The starting design is a 70-residue minibinder modelled against the N-acyltransferase YncA from Thalassobacter. All structures here are computed, and each reported effect rests on a prediction of the interface rather than a measurement.

Target sequence: MTLINDVIAQPHITFRAAPKTDAEIEALIAGPAWVAERDGHVVGYAAYGPFRGSDGYRHTAEHSIAITDAAHGTGLGRALMSTLEEAAQRDNIRTLVAGISGSNPAGIAFHTAVGFVPAGTLPNVGYKAGAWHDLIFMTKALAPAQGA

Starting binder: SLKERVKALMEEIKSRRDPASKGGEIFVQPLSLFVAFKLLEHILNAIENGEPDPEAESNLKMAISLIAAN

Backbone model:
Amino acid sequence: MTLINDVIAQPHITFRAAPKTDAEIEALIAGPAWVAERDGHVVGYAAYGPFRGSDGYRHTAEHSIAITDAAHGTGLGRALMSTLEEAAQRDNIRTLVAGISGSNPAGIAFHTAVGFVPAGTLPNVGYKAGAWHDLIFMTKALAPAQGA
Amino acid sequence: SLKERVKALMEEIKSRRDPASKGGEIFVQPLSLFVAFKLLEHILNAIENGEPDPEAESNLKMAISLIAAN
Repeated sequence: MTLINDVIAQPHITFRAAPKTDAEIEALIAGPAWVAERDGHVVGYAAYGPFRGSDGYRHTAEHSIAITDAAHGTGLGRALMSTLEEAAQRDNIRTLVAGISGSNPAGIAFHTAVGFVPAGTLPNVGYKAGAWHDLIFMTKALAPAQGA
Repeated sequence: SLKERVKALMEEIKSRRDPASKGGEIFVQPLSLFVAFKLLEHILNAIENGEPDPEAESNLKMAISLIAAN
């Protein structure tokens, strides 16, 4: 697990929080997560998981996606998103939810370009670099799995 | 040999990667396969540097399990 922790500590995989427990790492690796790599280095990451823990939300997932500035404009974001969406469809997910900081207009523009629509804003709930910012939710409806 | 087996597994993972760019410089793959490749790479580097990795067998088993899950 120590080696696995070192691998996933690369940029864009484990940035979000303190070091994960062994169980959290195992869940991450086993779950619906993808990387984009260039020369053995992670340049992009995408994953989805439950939107809320209640069974009534089992067909709704939240996702995250991140790419490096150097990979911007290469079609990588669209490729990661497409891969994630296809997997989510097979997993019977009908709605994807993105929570995007109001301080991240590029993230909002990206999600708009790939078919997400605004679905609500929680004003001033995020705190970063000494400033408060909105959390902007966007959603995309997914088609039922093939043959549905 | 261990070295030959590790190399073969690394080549198997490489063959599964999806190109994400027109130039073929960027590849998309499941996080599990990326982790498997890095475990194998660590084993191979230890062999080639002549420095035994006491966790090589454990890491190899994990890598094989991750490959099988995909």

The binder lays a short strand alongside the target's, with F27, Q29 and nearby L31 forming backbone hydrogen bonds to target E37, V35 and A33. Its second helix, including F34, V35 and L39, covers a greasy target surface around L3, I4, V7 and I29. Binder R17 and E25 form salt bridges with target E37 and R38.

Each candidate mutates the incumbent, the best binder so far.

## Candidate 1: L31Q/F34L

How does L31Q/F34L alter the interaction with the target?

Result: The predicted interaction is greatly diminished.

In the second helix, L31 packs against target L28, I29 and A33, while F34 covers target V7, V35, E37 and V42. With a polar glutamine and a smaller leucine, the binder adopts a different pose: Q31 hydrogen-bonds to the target backbone at G31 and Y48, and L34 meets target A33 and Y45. Lost hydrophobic anchoring may explain the shift.

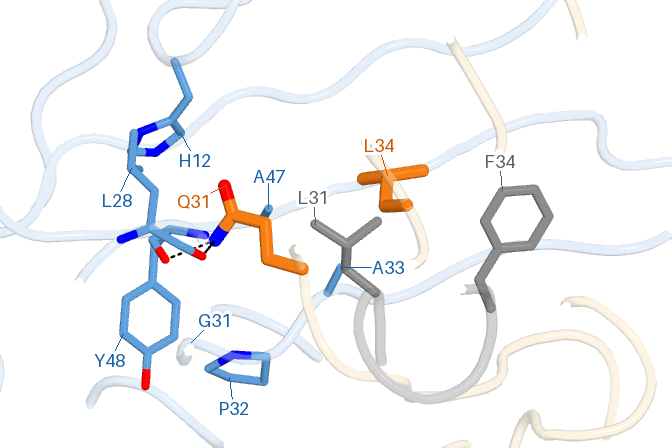
L31Q/F34L near target L28, A33 and Y48, with old side chains gray, new ones orange and target residues blue. Here and below, any dashes link polar atoms that lie close in one sampled model; the text goes by what most predictions agree on, which may be fewer bonds.

## Candidate 2: V28I/Q29L/F34Y

Does V28I/Q29L/F34Y make a better binder?

Result: Yes, it is predicted to, and it becomes the incumbent.

On the strand, I28 extends valine's contact with target L80 to W34, L76 and A79. L29 keeps its backbone bond but trades a side-chain hydrogen bond to target E37 for packing on target V35 and E37. In the helix, Y34 keeps most of the ring's contacts and adds a hydrogen bond to target Q10. Fuller hydrophobic coverage plausibly helps, though no mutation can be credited alone.

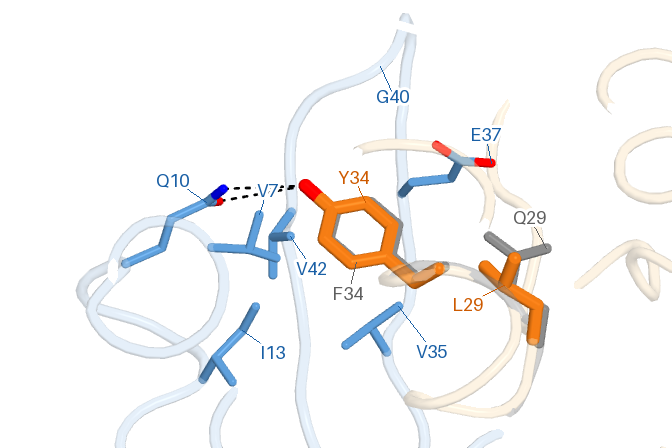
F34Y and Q29L near target V7, Q10, V35 and E37.

## Candidate 3: A20N/L31A

Is A20N/L31A positive, negative or null for affinity?

Result: Strongly negative, in the prediction.

Loop residue A20 only grazes target L76 and A79, and asparagine finds no lasting contact. A31 keeps the backbone bond to target A33 but no longer reaches target L28, probably leaving a hydrophobic patch underfilled.

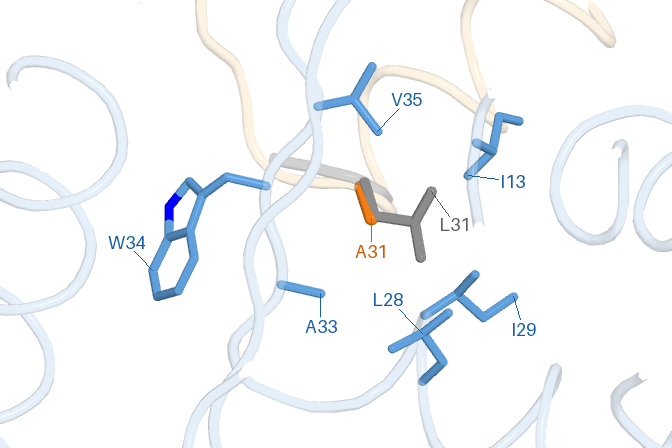
L31A near target L28, I29 and A33.

## Candidate 4: I26M/K38R

If I26M/K38R were made, would the binder lose grip?

Result: No, its predicted grip stays about the same.

In the loop, M26 still rests on target R38 and exchanges target L76 for T74. In the helix, arginine lies against target V7 as lysine does, consistent with both having long carbon stems. The incumbent stays.

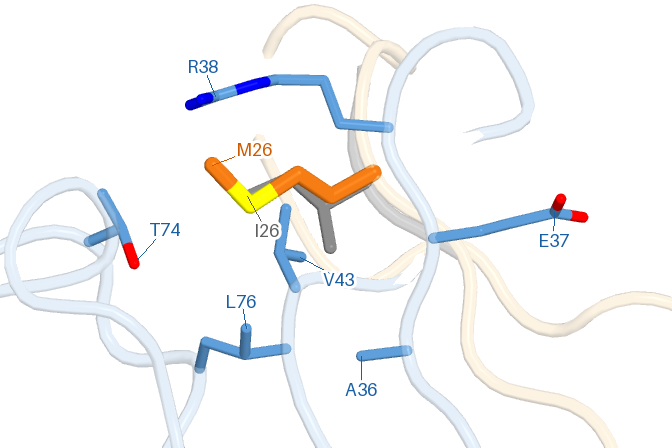
I26M near target R38, T74 and L76.

## Candidate 5: F27I/L29V/L31I

Does F27I/L29V/L31I help or hurt?

Result: It hurts predicted binding badly.

Each position keeps its backbone bond. The shorter V29 loses its packing on target V35 and E37, while I31 adds contacts with target I29 and V35. All the new side chains branch next to the backbone, which might impair the fit, but the contacts do not readily explain so large a drop.

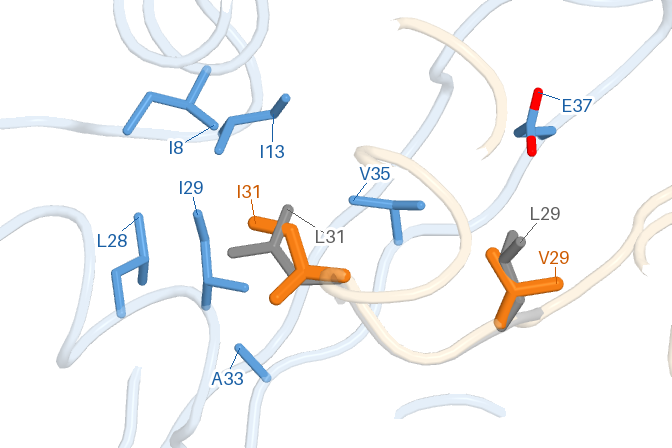
L31I and L29V near target L28, I29, V35 and E37.

## Candidate 6: R17N/H42L

What is the expected binding outcome of R17N/H42L?

Result: Probably much diminished binding.

Short, neutral N17 cannot maintain the loop's salt bridge with target E37. In the helix, L42 touches target L3 just as histidine does. The missing charge pair is the likelier cause, although it is not tested alone.

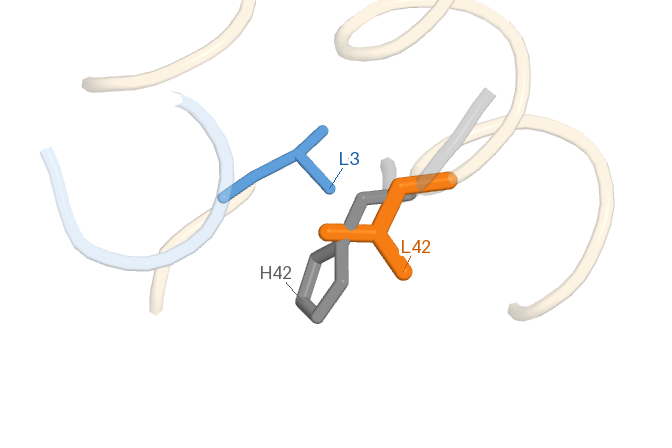
H42L beside target L3.

## Candidate 7: F27N/I28L/L31E

What does F27N/I28L/L31E do to the interaction?

Result: The modelled interaction is diminished.

N27 preserves the backbone bond to target E37. Binder L28 gains target A36 but loses W34 and L76. E31 gives up target L28 and forms a salt bridge with target R16, which apparently does not make up for the altered packing.

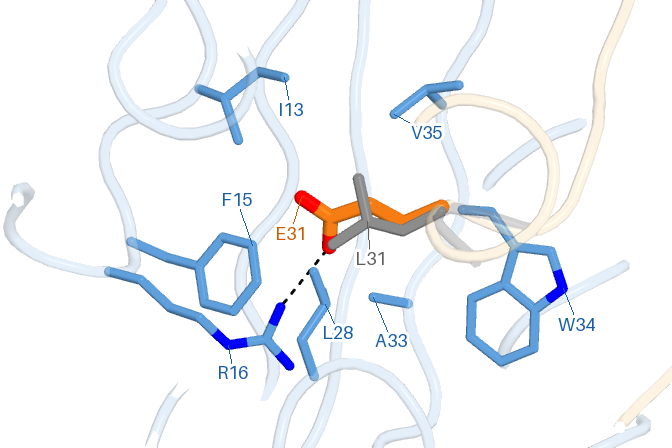
L31E near target R16, L28, A33 and V35.

## Candidate 8: R17Y/I26L/F27W

Is the binder better with R17Y/I26L/F27W?

Result: No, it is predicted to be worse.

L26 retains isoleucine's contacts with target R38 and L76, and W27 adds packing on target E37. Uncharged Y17, however, loses the salt bridge to that glutamate. Together with candidate 6, this suggests that the positive charge matters.

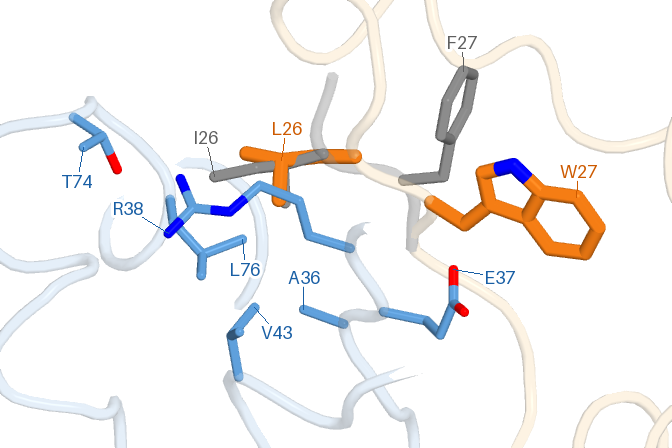
I26L and F27W near target E37, R38 and L76.

## Candidate 9: A20S/I26V/L39Y

How would you rate A20S/I26V/L39Y for affinity?

Result: Negative, most likely, as modelled.

S20 loses alanine's faint contact with target L76 and A79. V26 still meets target R38 and L76, and Y39, like leucine, covers target L3 and I4 from the helix. These nearly unchanged contacts leave the decline unexplained.

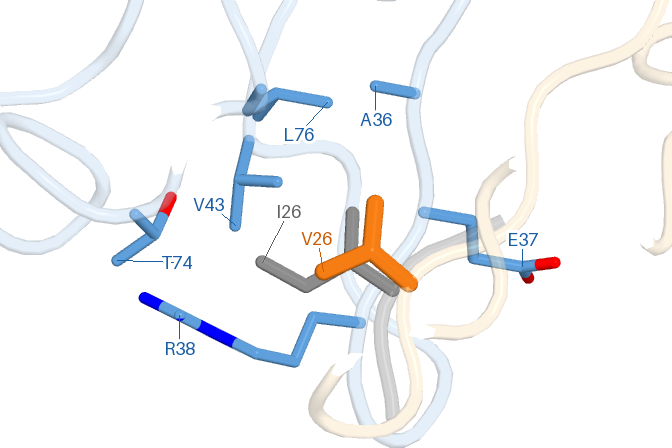
I26V near target R38 and L76.

## Candidate 10: F27Y/M62R

Would F27Y/M62R loosen the binder's grip?

Result: No, its predicted grip tightens, making this the new incumbent.

Y27 keeps the same backbone bond to target E37. In the third helix, M62 only brushes target I4, whereas R62 packs against it and forms a salt bridge with target E26. Arginine's carbon stem and charged tip seem well suited to this site, but the mutations are tested only together.

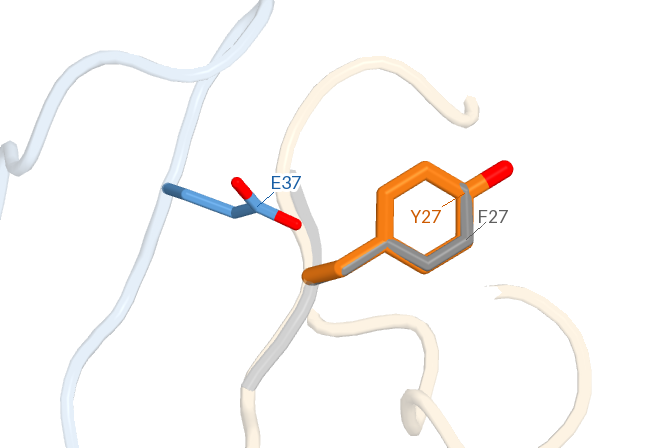
F27Y beside target E37.

## Candidate 11: R16K/S58K

Does R16K/S58K help or hurt?

Result: Neither, according to the prediction.

These positions, in the first and third helices, make no sustained target contact before or after mutation, which probably explains the indifference. The incumbent stays.

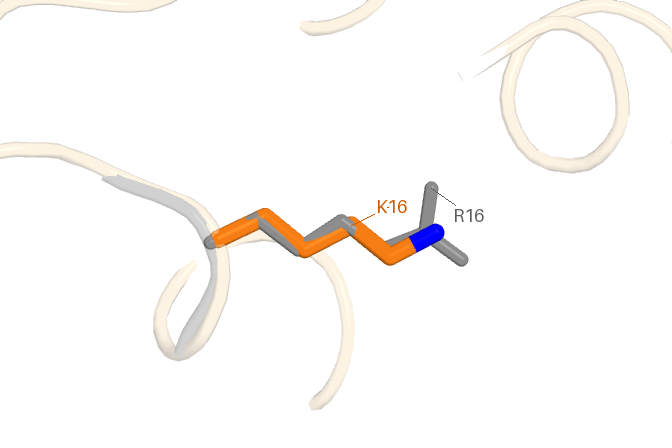
R16K, with no target residue close enough to draw.

## Candidate 12: V35I/H42R

What should we expect from V35I/H42R?

Result: Probably unchanged binding, in the model.

In the second helix, I35 meets target I4 and I29 as valine does, and R42 takes over histidine's contact with target L3. Binder Y34 loses its hydrogen bond to target Q10, suggesting that this bond is dispensable. Neither mutation is kept.

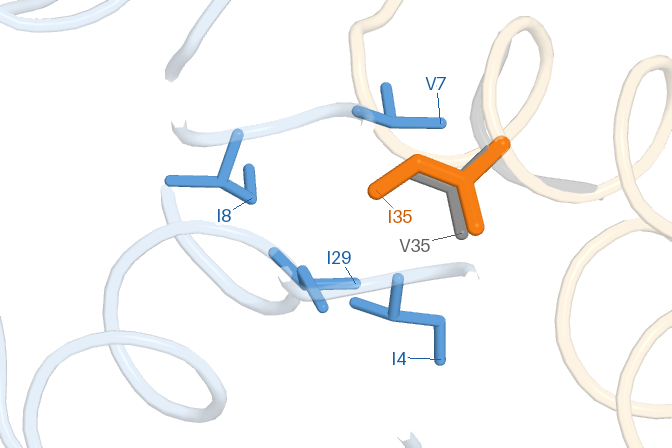
V35I near target I4, V7, I8 and I29.

## Candidate 13: V35I/H42R/S58K

How does V35I/H42R/S58K affect the interaction?

Result: The predicted interaction is essentially unaltered.

R42 again touches target L3, and K58 remains clear of the target. I35 now also reaches target I8, but binder L31 loses that contact, so the packing seems merely redistributed. The incumbent stays.

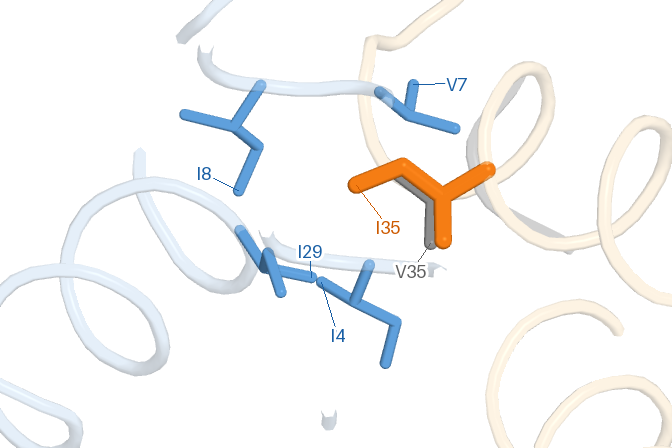
V35I among target I4, I8 and I29.

## Candidate 14: S21N/I26W

Does S21N/I26W improve the binder?

Result: No, it makes a worse one in the prediction.

Both loop positions lose touch with target T74, which S21 only skims and I26 packs against in the incumbent. W26 keeps target R38 and L76, but its large ring may fit less well than a slimmer chain.

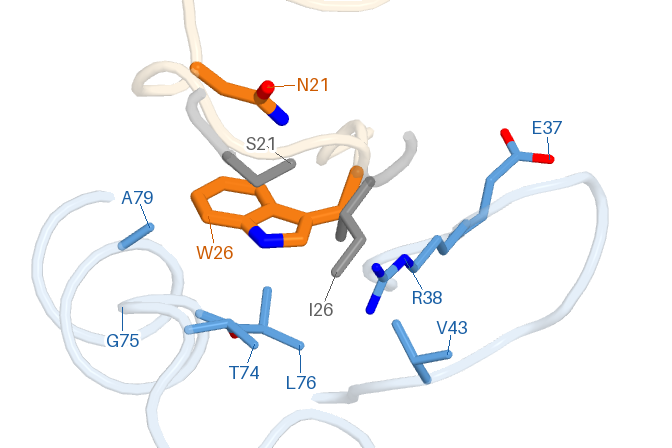
I26W and S21N near target R38, T74 and L76.

## Candidate 15: A20F/L29M

Would you call A20F/L29M positive, negative or null for affinity?

Result: Negative, by prediction.

F20 turns alanine's glancing contacts with target T74, G75, L76 and A79 into real packing. However, binder I26 loses target T74, binder I28 loses target W34, and M29 no longer packs on target V35. The added bulk may come at its neighbours' expense, or methionine may suit the strand less well.

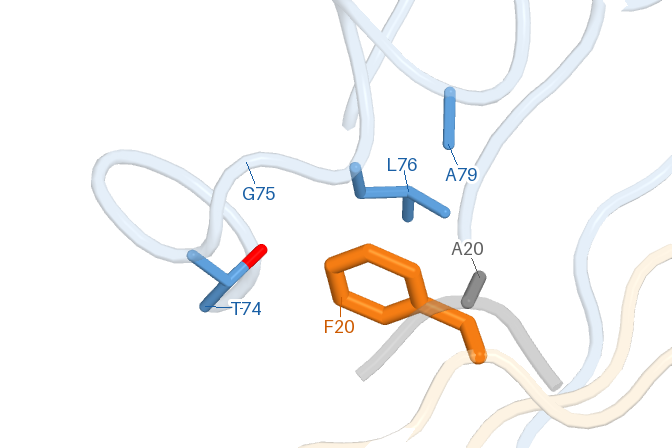
A20F against target T74, G75, L76 and A79.

## Candidate 16: F37Y/I64K

Would the F37Y/I64K variant lose grip on the target?

Result: No, its computed grip is about the same.

These residues of the second and third helices have no persistent target contact in either form, so their added polarity probably goes unnoticed at the interface. The incumbent stays.

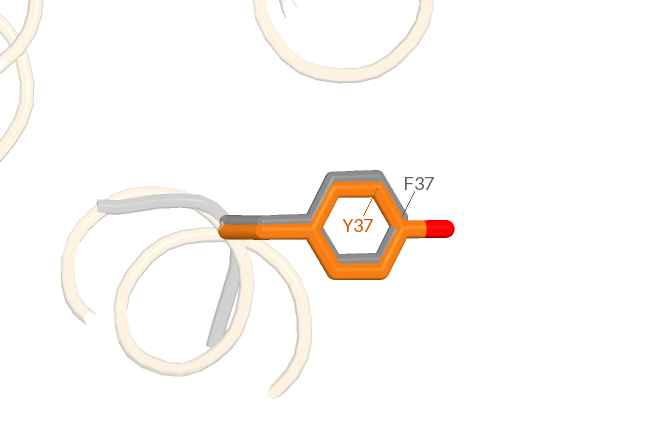
F37Y, with no target residue near enough to show.

## The final design

The best design is candidate 10, carrying F27Y/V28I/Q29L/F34Y/M62R. It is predicted to bind better than the start, with a confidently modelled interface.

Final binder: SLKERVKALMEEIKSRRDPASKGGEIYILPLSLYVAFKLLEHILNAIENGEPDPEAESNLKRAISLIAAN

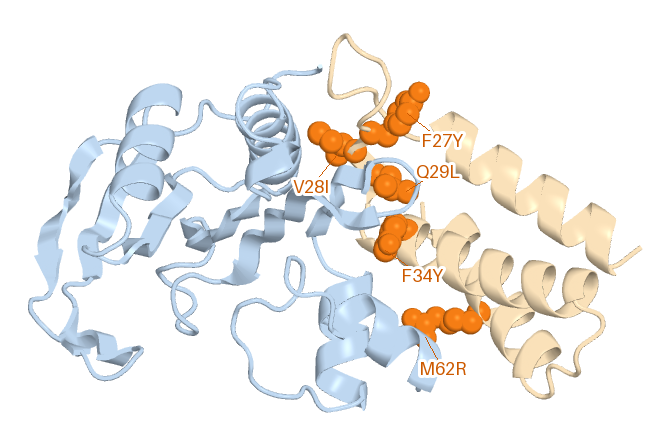
The whole final complex, with the target pale blue, the binder pale orange and side chains that differ from the start as orange spheres.

## What this target wants

The predictions favor backbone pairing with target A33, V35 and E37, flanked by hydrophobic side chains: binder I28 against target W34, L76, A79 and L80, and binder L29 against target V35. They favor leucine at binder position 31, since every candidate replacing it fares worse, though always alongside other mutations.

Along the binder's second helix, the favored pattern is an aromatic ring at 34 over target V7, V35 and V42, valine or isoleucine at 35, and leucine at 39 near target L3 and I4. Arginines at binder positions 17 and 62 pair with target E37 and E26, while positions 38 and 42 also tolerate arginine.

In the binder's loop, the predictions favor alanine at 20 and isoleucine or methionine at 26. They argue against adding rings there, removing the charge at 17, or making 31 smaller or polar. Mutations away from the interface bring no predicted gain.